# An antibody against a helical face of a CheY-like receiver domain

A phenylalanine projects from a helix of the target, with methionines and glutamates for neighbours. The target is a Flavobacteriaceae response regulator with a CheY-like receiver domain and a winged-helix DNA-binding domain, though the sequence here appears to cover only the former. All structures and binding outcomes below are computed, and none has been measured.

Target sequence: MNKILIVEDDHNLGIMIEEMLGFSGYNVMLSRKPLNTNEDIIKHDIKLVLLDKLIYGVDGTDVCAKIRKTAATSKTPVLMMSALSNARENCMKAGASDFISKPFDMADLIAKIEQLLPK

Starting antibody Fv: VH: QVQLVQSGAEVKKPGASVKVSCKASGYTSTYSAINWMRQAPGQGLEWMGWIFIQLGKIKYADKFQGRVTFTLDTSISTAYMELSRLRSDDTAVYYCARGDLPESFALEYWGQGTLVTVSS VL: DVVMTQSPLSLPVTLGQPASISCRSSQSLVKSSGITSLHWYLQKPGQSPQLLIYKVSNRASGVPDRFSGSGSGTDFTLKISRVEAEDVGVYYCMQILYGRYTFGQGTKLEIK

Co-folded model of the target and the binder:
């Protein structure tokens, strides 16, 4: 079962996403520690990262760039999310695999995750 | 407040199919899974699966995979469960259920049940 | 598959006395969110099941406070502090991991 890491600082949104993805059949882990993301990917064999662009003042694009720079995690799918309408370009430049705007329908989120997960 | 009204009892022969309807009414969110359960006479509750339109997903219990189909007609707030290739051990009361309690997925509202009898 | 095991399966109780029903899961029901989707239902004779307790310990609307739920991990308990005649029926625990629902076998509560 593929494990998904959610990196999100909004407690209610993070739990909602975790519960809906879990209910859909995914193995899910919620993190509020963006600077631990590379360690979490390796330790927990994470197959996809769902990454907020802004997490407790940390820019998620810097987190994504570090994922790409680290050999053990460089190919891990990263789906970035943001409420800022102009954030997509910056996320993709940082090496994100795809982007989703907030607010989103859970069906759209699940569809993007399924496209990105290893087959 | 929320009511789930199911279609009436059915008598079927082995090998046939049955389609049970479940119509929702009341003032509740539609952002929830619609679950189907059954209960054979004198037996416990058995989960059959759910349809969750807002997630774009359907899940069937392994036992019923390939024999059951869930559909939803949102225009009339009615879910359907169709079970094919009926056997005598499919004789049961079939229930639909759903809930609006966030992040619990508890089955807060239940239909009245539909008796399906499968006999020769 | 998660297996839910209830004990006892038959529970005769004297009116006004306490009752306790155990539910055990074959694996931990605690998710990384900390949420435990363990719920209790009552099916009164001739009726559909009704929700009593959700997320281990929360009473559903209209459920008297003589009903309480507790437990964690794999072990859960439903308690009735004073059994009343209207409490007769079959009690089910239910879990939800990965969107798959599993009921316990049921505990039939009767007034003796």
């Amino acid at each position: 079962m593929n494990k998904i890491l959610i990196v999100e600082d909004d407690h209610n949104l993070g739990i909602m996403i975790e519960e809906m993805l879990g209910f859909s059949g995914y193995n899910v882990m919620l993190s509020r520690k963006p600077l631990n993301t590379n360690e979490d990917i390796i330790k927990h064999d994470i197959k996809l990262v769902l990454l907020d662009k802004l997490i407790y003042g940390v820019d998620g694009t810097d987190v994504c760039a570090k994922i790409r720079k680290t050999a053990a995690t460089s190919k891990t799918p990263v789906l970035m999310m943001s409420a800022l309408s102009n954030a997509r370009e910056n996320c993709m430049k940082a090496g994100a695999s795809d982007f989703i705007s907030k607010p989103f329908d859970m069906a759209d989120l699940i569809a993007k995750i399924e496209q990105l997960l290893p087959k | 407040q929320v009511q789930l009204v199911q279609s009436g009892a059915e008598v079927k022969k082995p090998g046939a199919s049955v389609k049970v309807s479940c119509k929702a009414s009341g003032y509740t969110s539609t952002y929830s899974a619609i679950n189907w359960m059954r209960q054979a006479p004198g037996q416990g509750l058995e989960w059959m699966g759910w349809i969750f339109i807002q997630l774009g997903k359907i899940k069937y219990a392994d036992k019923f995979q390939g024999r059951v189909t869930f559909t939803l007609d949102t225009s009339i707030s009615t879910a359907y469960m169709e079970l094919s290739r009926l056997r005598s051990d499919d004789t049961a009361v079939y229930y639909c259920a759903r809930g609006d309690l966030p992040e619990s997925f508890a089955l807060e509202y239940w239909g009245q049940g539909t008796l399906v009898t499968v006999s020769s | 598959d998660v297996v839910m095991t209830q004990s006892p399966l038959s529970l005769p109780v004297t009116l006004g006395q306490p009752a306790s029903i155990s539910c055990r899961s074959s694996q931990s029901l605690v998710k990384s969110s900390g949420i435990t989707s363990l719920h209790w239902y009552l099916q009164k004779p001739g009726q559909s099941p009704q929700l009593l307790i959700y997320k281990v310990s929360n009473r559903a609307s209209g459920v008297p406070d003589r009903f309480s739920g507790s437990g964690s991990g794999t072990d859960f308990t439903l308690k009735i502090s004073r059994v009343e005649a209207e409490d007769v029926g079959v009690y089910y625990c239910m879990q939800i991991l990965y969107g798959r629902y599993t009921f316990g076998q049921g505990t039939k509560l009767e007034i003796k």

Numbering runs sequentially along each chain. Antibody residues are marked heavy or light, and all others are the target's.

At the start, that phenylalanine, Phe23, is surrounded by heavy Ala33, Trp50, Phe52 and Phe105 and light Ile96 and Tyr101. CDR-L1 faces the acidic pair Glu18 and Glu19. Each round is compared with the baseline, the best design so far.

## The pocket around Phe23

Round 1 changes heavy tryptophan 50 to tyrosine, and the design is predicted to bind worse. Both rings rest against Phe23 from CDR-H2, and tyrosine adds a hydrogen bond to its backbone. The broader indole surface may be worth more than that bond.

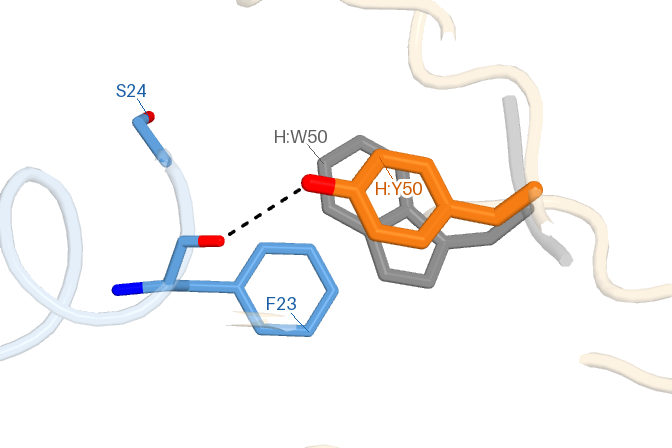
Heavy tryptophan 50 to tyrosine, with the old side chain in gray, the new in orange, and target Phe23 and Ser24 in blue. Dashes in these pictures mark polar contacts in a single prediction; the description keeps to bonds found in a majority of the models.

Round 2 combines heavy tyrosine 31 to leucine, heavy glutamine 54 to tryptophan and heavy phenylalanine 105 to leucine. The result is far less likely to bind, by the model. In the baseline, heavy Tyr31 covers Met20 and Met106, heavy Gln54 grazes Met106 and Ala107, and heavy Phe105 lies against Glu19, Met20 and Phe23. The variant cannot be placed reliably, so lost aromatic packing and crowding by tryptophan are only possible explanations.

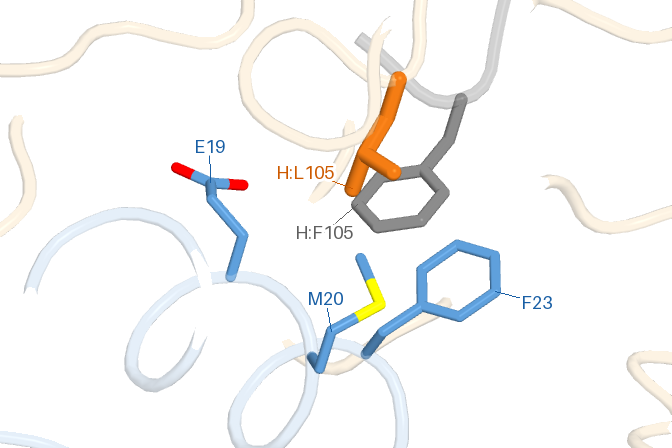
Heavy phenylalanine 105 to leucine, beside target Glu19, Met20 and Phe23.

Round 3 takes heavy phenylalanine 52 to leucine, heavy phenylalanine 105 to tryptophan and light tyrosine 98 to leucine. This design is predicted to bind better and becomes the baseline. Heavy Leu52 only skims Met20 and Phe23, where the ring sat firmly, while heavy Trp105 packs against both and heavy Leu101 takes over the Glu19 contact. Light Leu98 keeps Gly25 and Asn27 but gives up Met1 and Tyr26.

Nearby, heavy Leu55 moves from Met106 and Ile110 to Ala107, and light Ser32 trades a hydrogen bond to Glu18 for contact with Met29. The larger CDR-H3 ring may suit this hydrophobic patch, but no substitution can be credited alone.

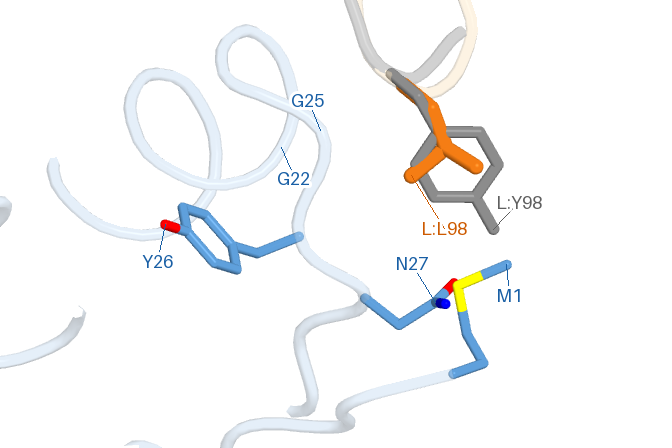
Light tyrosine 98 to leucine, with target Met1, Gly25, Tyr26 and Asn27.

Round 4, heavy serine 104 to methionine with light glycine 99 to arginine, is predicted to bind far worse. Beforehand, heavy Ser104 just reaches Glu19, and light Gly99 makes a main-chain hydrogen bond with Gly22. No dependable complex emerges afterwards. A long side chain may not fit where the backbones approach so closely.

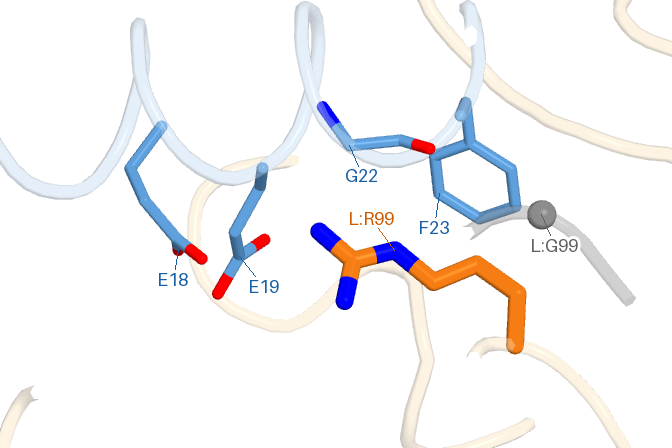
Light glycine 99 to arginine, near target Glu18, Glu19, Gly22 and Phe23.

In round 5, heavy leucine 52 to isoleucine and heavy leucine 101 to lysine leave the design far less likely to bind, by the model. Heavy Ile52 meets Phe23, but heavy Lys101 loses the leucine's hold on Met16 and Glu19. The light Gly99 bond to Gly22 also goes. New hydrogen bonds from heavy Tyr31 to Asp105 and heavy Trp105 to Glu19 apparently cannot compensate, which suggests that nonpolar cover from CDR-H3 matters.

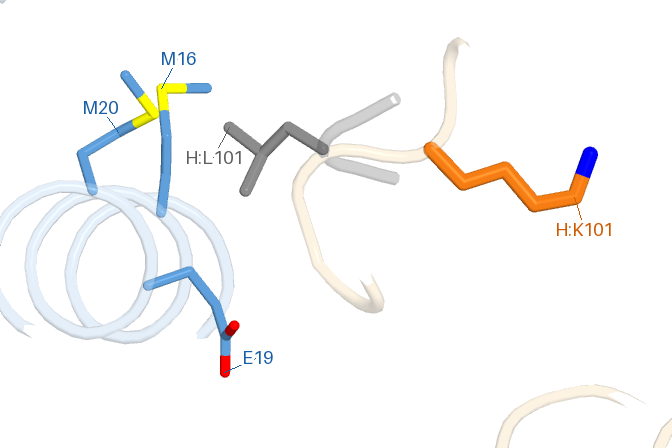
Heavy leucine 101 to lysine, with target Met16, Glu19 and Met20.

Round 6 changes light isoleucine 35 to threonine and light isoleucine 96 to phenylalanine, and predicted binding is far worse. In the baseline, light Ile35 brushes Ile15 and Glu19, while light Ile96 lines the Phe23 pocket. Another ring could overfill that pocket, although the model offers no trustworthy arrangement to confirm it.

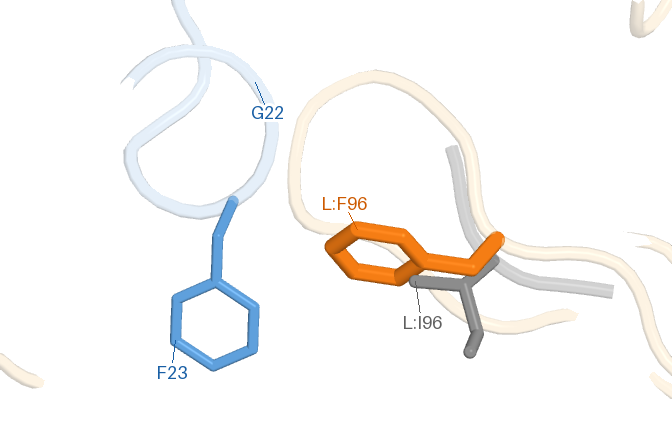
Light isoleucine 96 to phenylalanine, beside target Gly22 and Phe23.

Round 7 tries light isoleucine 96 to valine, which is predicted to bind about as well as the baseline. Valine still reaches Phe23, and heavy Ser104 gains a hydrogen bond to Glu19. This wall seems to tolerate a slightly smaller aliphatic group, but isoleucine stays.

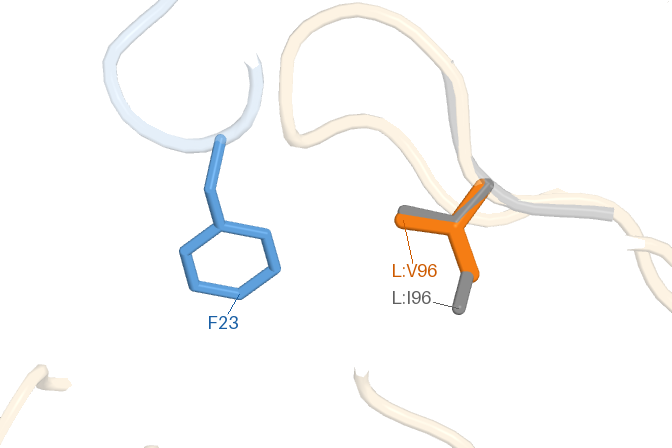
Light isoleucine 96 to valine, beside target Phe23.

## The loops around Glu18 and Glu19

Round 8 brings together heavy tryptophan 50 to glutamine, heavy serine 104 to asparagine and light isoleucine 35 to asparagine. By the model, the design is less likely to bind. Heavy Gln50 still touches Phe23, and heavy Leu52 closes in on it. Both asparagines remain marginal, like their predecessors, near Glu19. Losing the indole is a plausible cause, consistent with round 1, but is not isolated here.

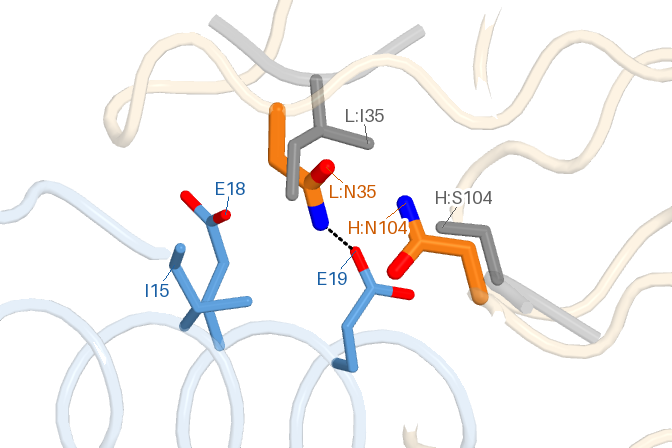
Light isoleucine 35 to asparagine and heavy serine 104 to asparagine, with target Ile15, Glu18 and Glu19.

Round 9 changes heavy serine 29 to aspartate and heavy glycine 99 to alanine. The design is predicted to bind better, and both substitutions enter the baseline. Neither position has a lasting target contact before or after. Elsewhere, heavy Leu101 gains Met20, heavy Ser104 hydrogen-bonds to Glu19, and heavy Trp105 bonds to the Glu19 backbone. Alanine might steady CDR-H3 by restricting its backbone, though the CDR-H1 aspartate could also contribute.

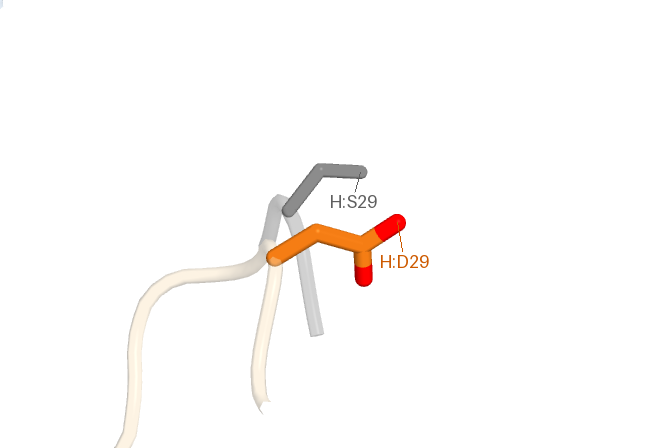
Heavy serine 29 to aspartate, with no target residue close enough to draw.

With light serine 32 to phenylalanine and light serine 33 to glutamate, round 10 is far less likely to bind, by the model. Both serines hydrogen-bond to Glu18, and light Ser32 also bonds to the Leu30 backbone. Light Phe32 retains only the Met29 contact, while light Glu33 touches Leu30 and pairs with Arg32. Light Lys31 leaves Glu18 and Glu19, and heavy Lys57 loses its salt bridge to Glu114. Small side chains probably let CDR-L1 sit close enough to form its hydrogen bonds.

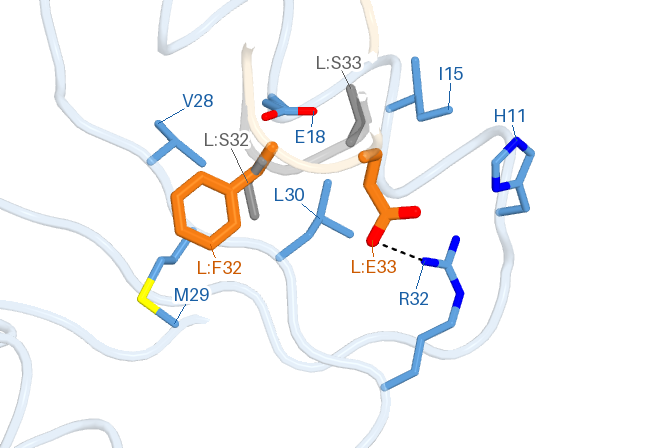
Light serine 32 to phenylalanine and light serine 33 to glutamate, with target Glu18, Met29, Leu30 and Arg32.

Round 11 pairs heavy tryptophan 105 to valine with light serine 33 to asparagine and is predicted to bind far worse. Valine keeps Phe23 but loses Met20 and the Glu19 backbone bond. CDR-H3 rearranges: heavy Leu101 leaves Met16 and Glu19 for Phe23, heavy Pro102 meets Met16 and Met20, and heavy Ser104 loses its bond to Glu19. Light Asn33 gives up the serine's main-chain bond to Glu18 but hydrogen-bonds to both glutamates, so the missing ring seems the likelier cause.

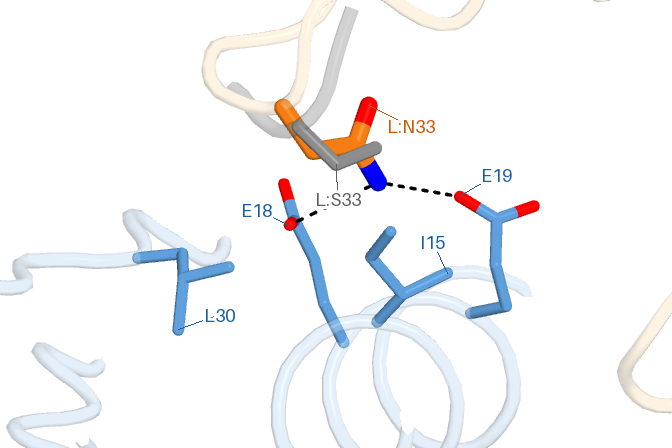
Light serine 33 to asparagine, with target Ile15, Glu18, Glu19 and Leu30.

## The heavy-chain rim

Round 12 changes heavy lysine 57 to methionine, and the model finds the design less likely to bind. Either side chain lies against Ser24, but only lysine forms the salt bridge with Glu114. The lost positive charge probably explains the difference.

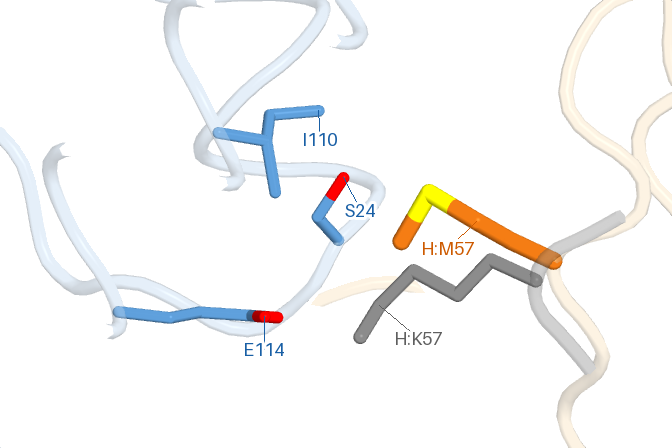
Heavy lysine 57 to methionine, with target Ser24, Ile110 and Glu114.

In round 13, heavy isoleucine 53 to valine leaves predicted binding about the same. Neither residue steadily engages the target from this CDR-H2 position, and the baseline keeps isoleucine.

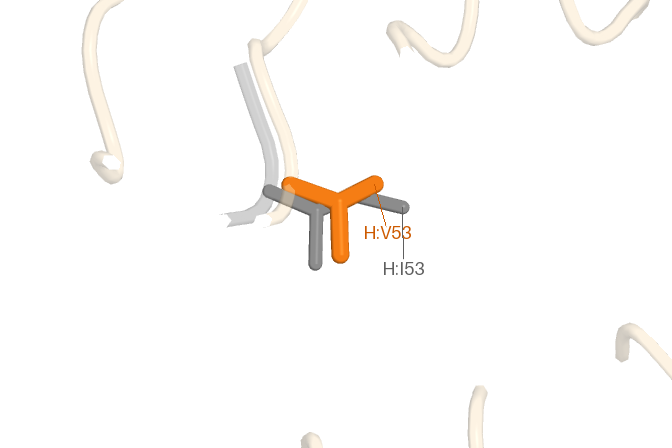
Heavy isoleucine 53 to valine, with no target residue in drawing range.

Round 14 takes heavy glutamate 103 to leucine, which is predicted to bind better and is carried forward. Neither side chain makes a stable target contact, so contacts do not explain the gain. Removing a negative charge from CDR-H3 may ease its approach to an acidic helix.

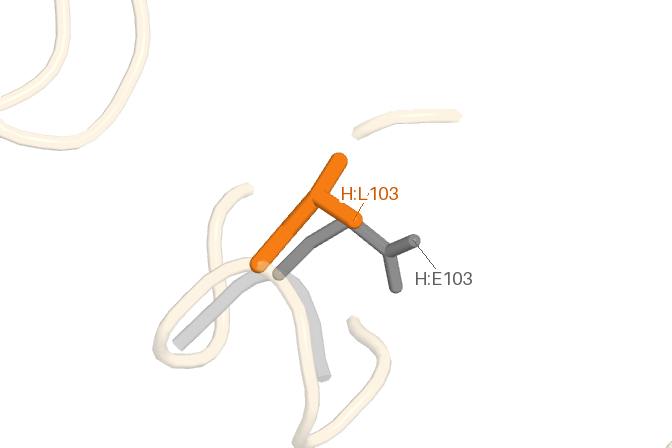
Heavy glutamate 103 to leucine, with no target residue near enough to show.

## The whole interface

The round 14 design is the best overall and is predicted to bind far better than the start. It carries heavy Asp29, Leu52, Ala99, Leu103 and Trp105, together with light Leu98.

Final Fv: VH: QVQLVQSGAEVKKPGASVKVSCKASGYTDTYSAINWMRQAPGQGLEWMGWILIQLGKIKYADKFQGRVTFTLDTSISTAYMELSRLRSDDTAVYYCARADLPLSWALEYWGQGTLVTVSS VL: DVVMTQSPLSLPVTLGQPASISCRSSQSLVKSSGITSLHWYLQKPGQSPQLLIYKVSNRASGVPDRFSGSGSGTDFTLKISRVEAEDVGVYYCMQILLGRYTFGQGTKLEIK

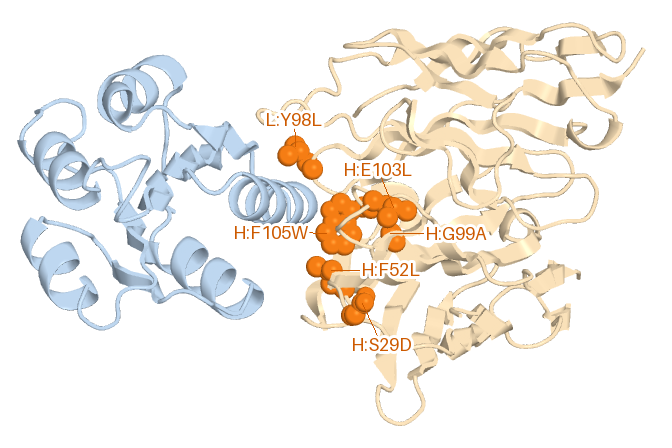
The final complex, with the target in pale blue, the antibody in pale orange and the changed side chains as orange spheres.

The predictions favor a hydrophobic enclosure for Phe23: tryptophans at heavy 50 and 105, isoleucine or valine at light 96, and support from heavy Ala33, heavy Leu52 and light Tyr101. Heavy Leu101 and Tyr31 cover the neighbouring methionines. Along the acidic edge, they favor serines at light 32 and 33 for Glu18, with heavy Ser104 and light Lys31 meeting Glu19 and light Gly99 bonding to Gly22. Lysine is preferred to methionine at heavy 57, although its Glu114 salt bridge is absent from the final model. Leucine is preferred to glutamate at heavy 103.

The changes to avoid, mostly judged from combined substitutions, are shrinking either tryptophan, putting a charge at heavy 101, and adding bulk at light 32, 33, 96 or 99.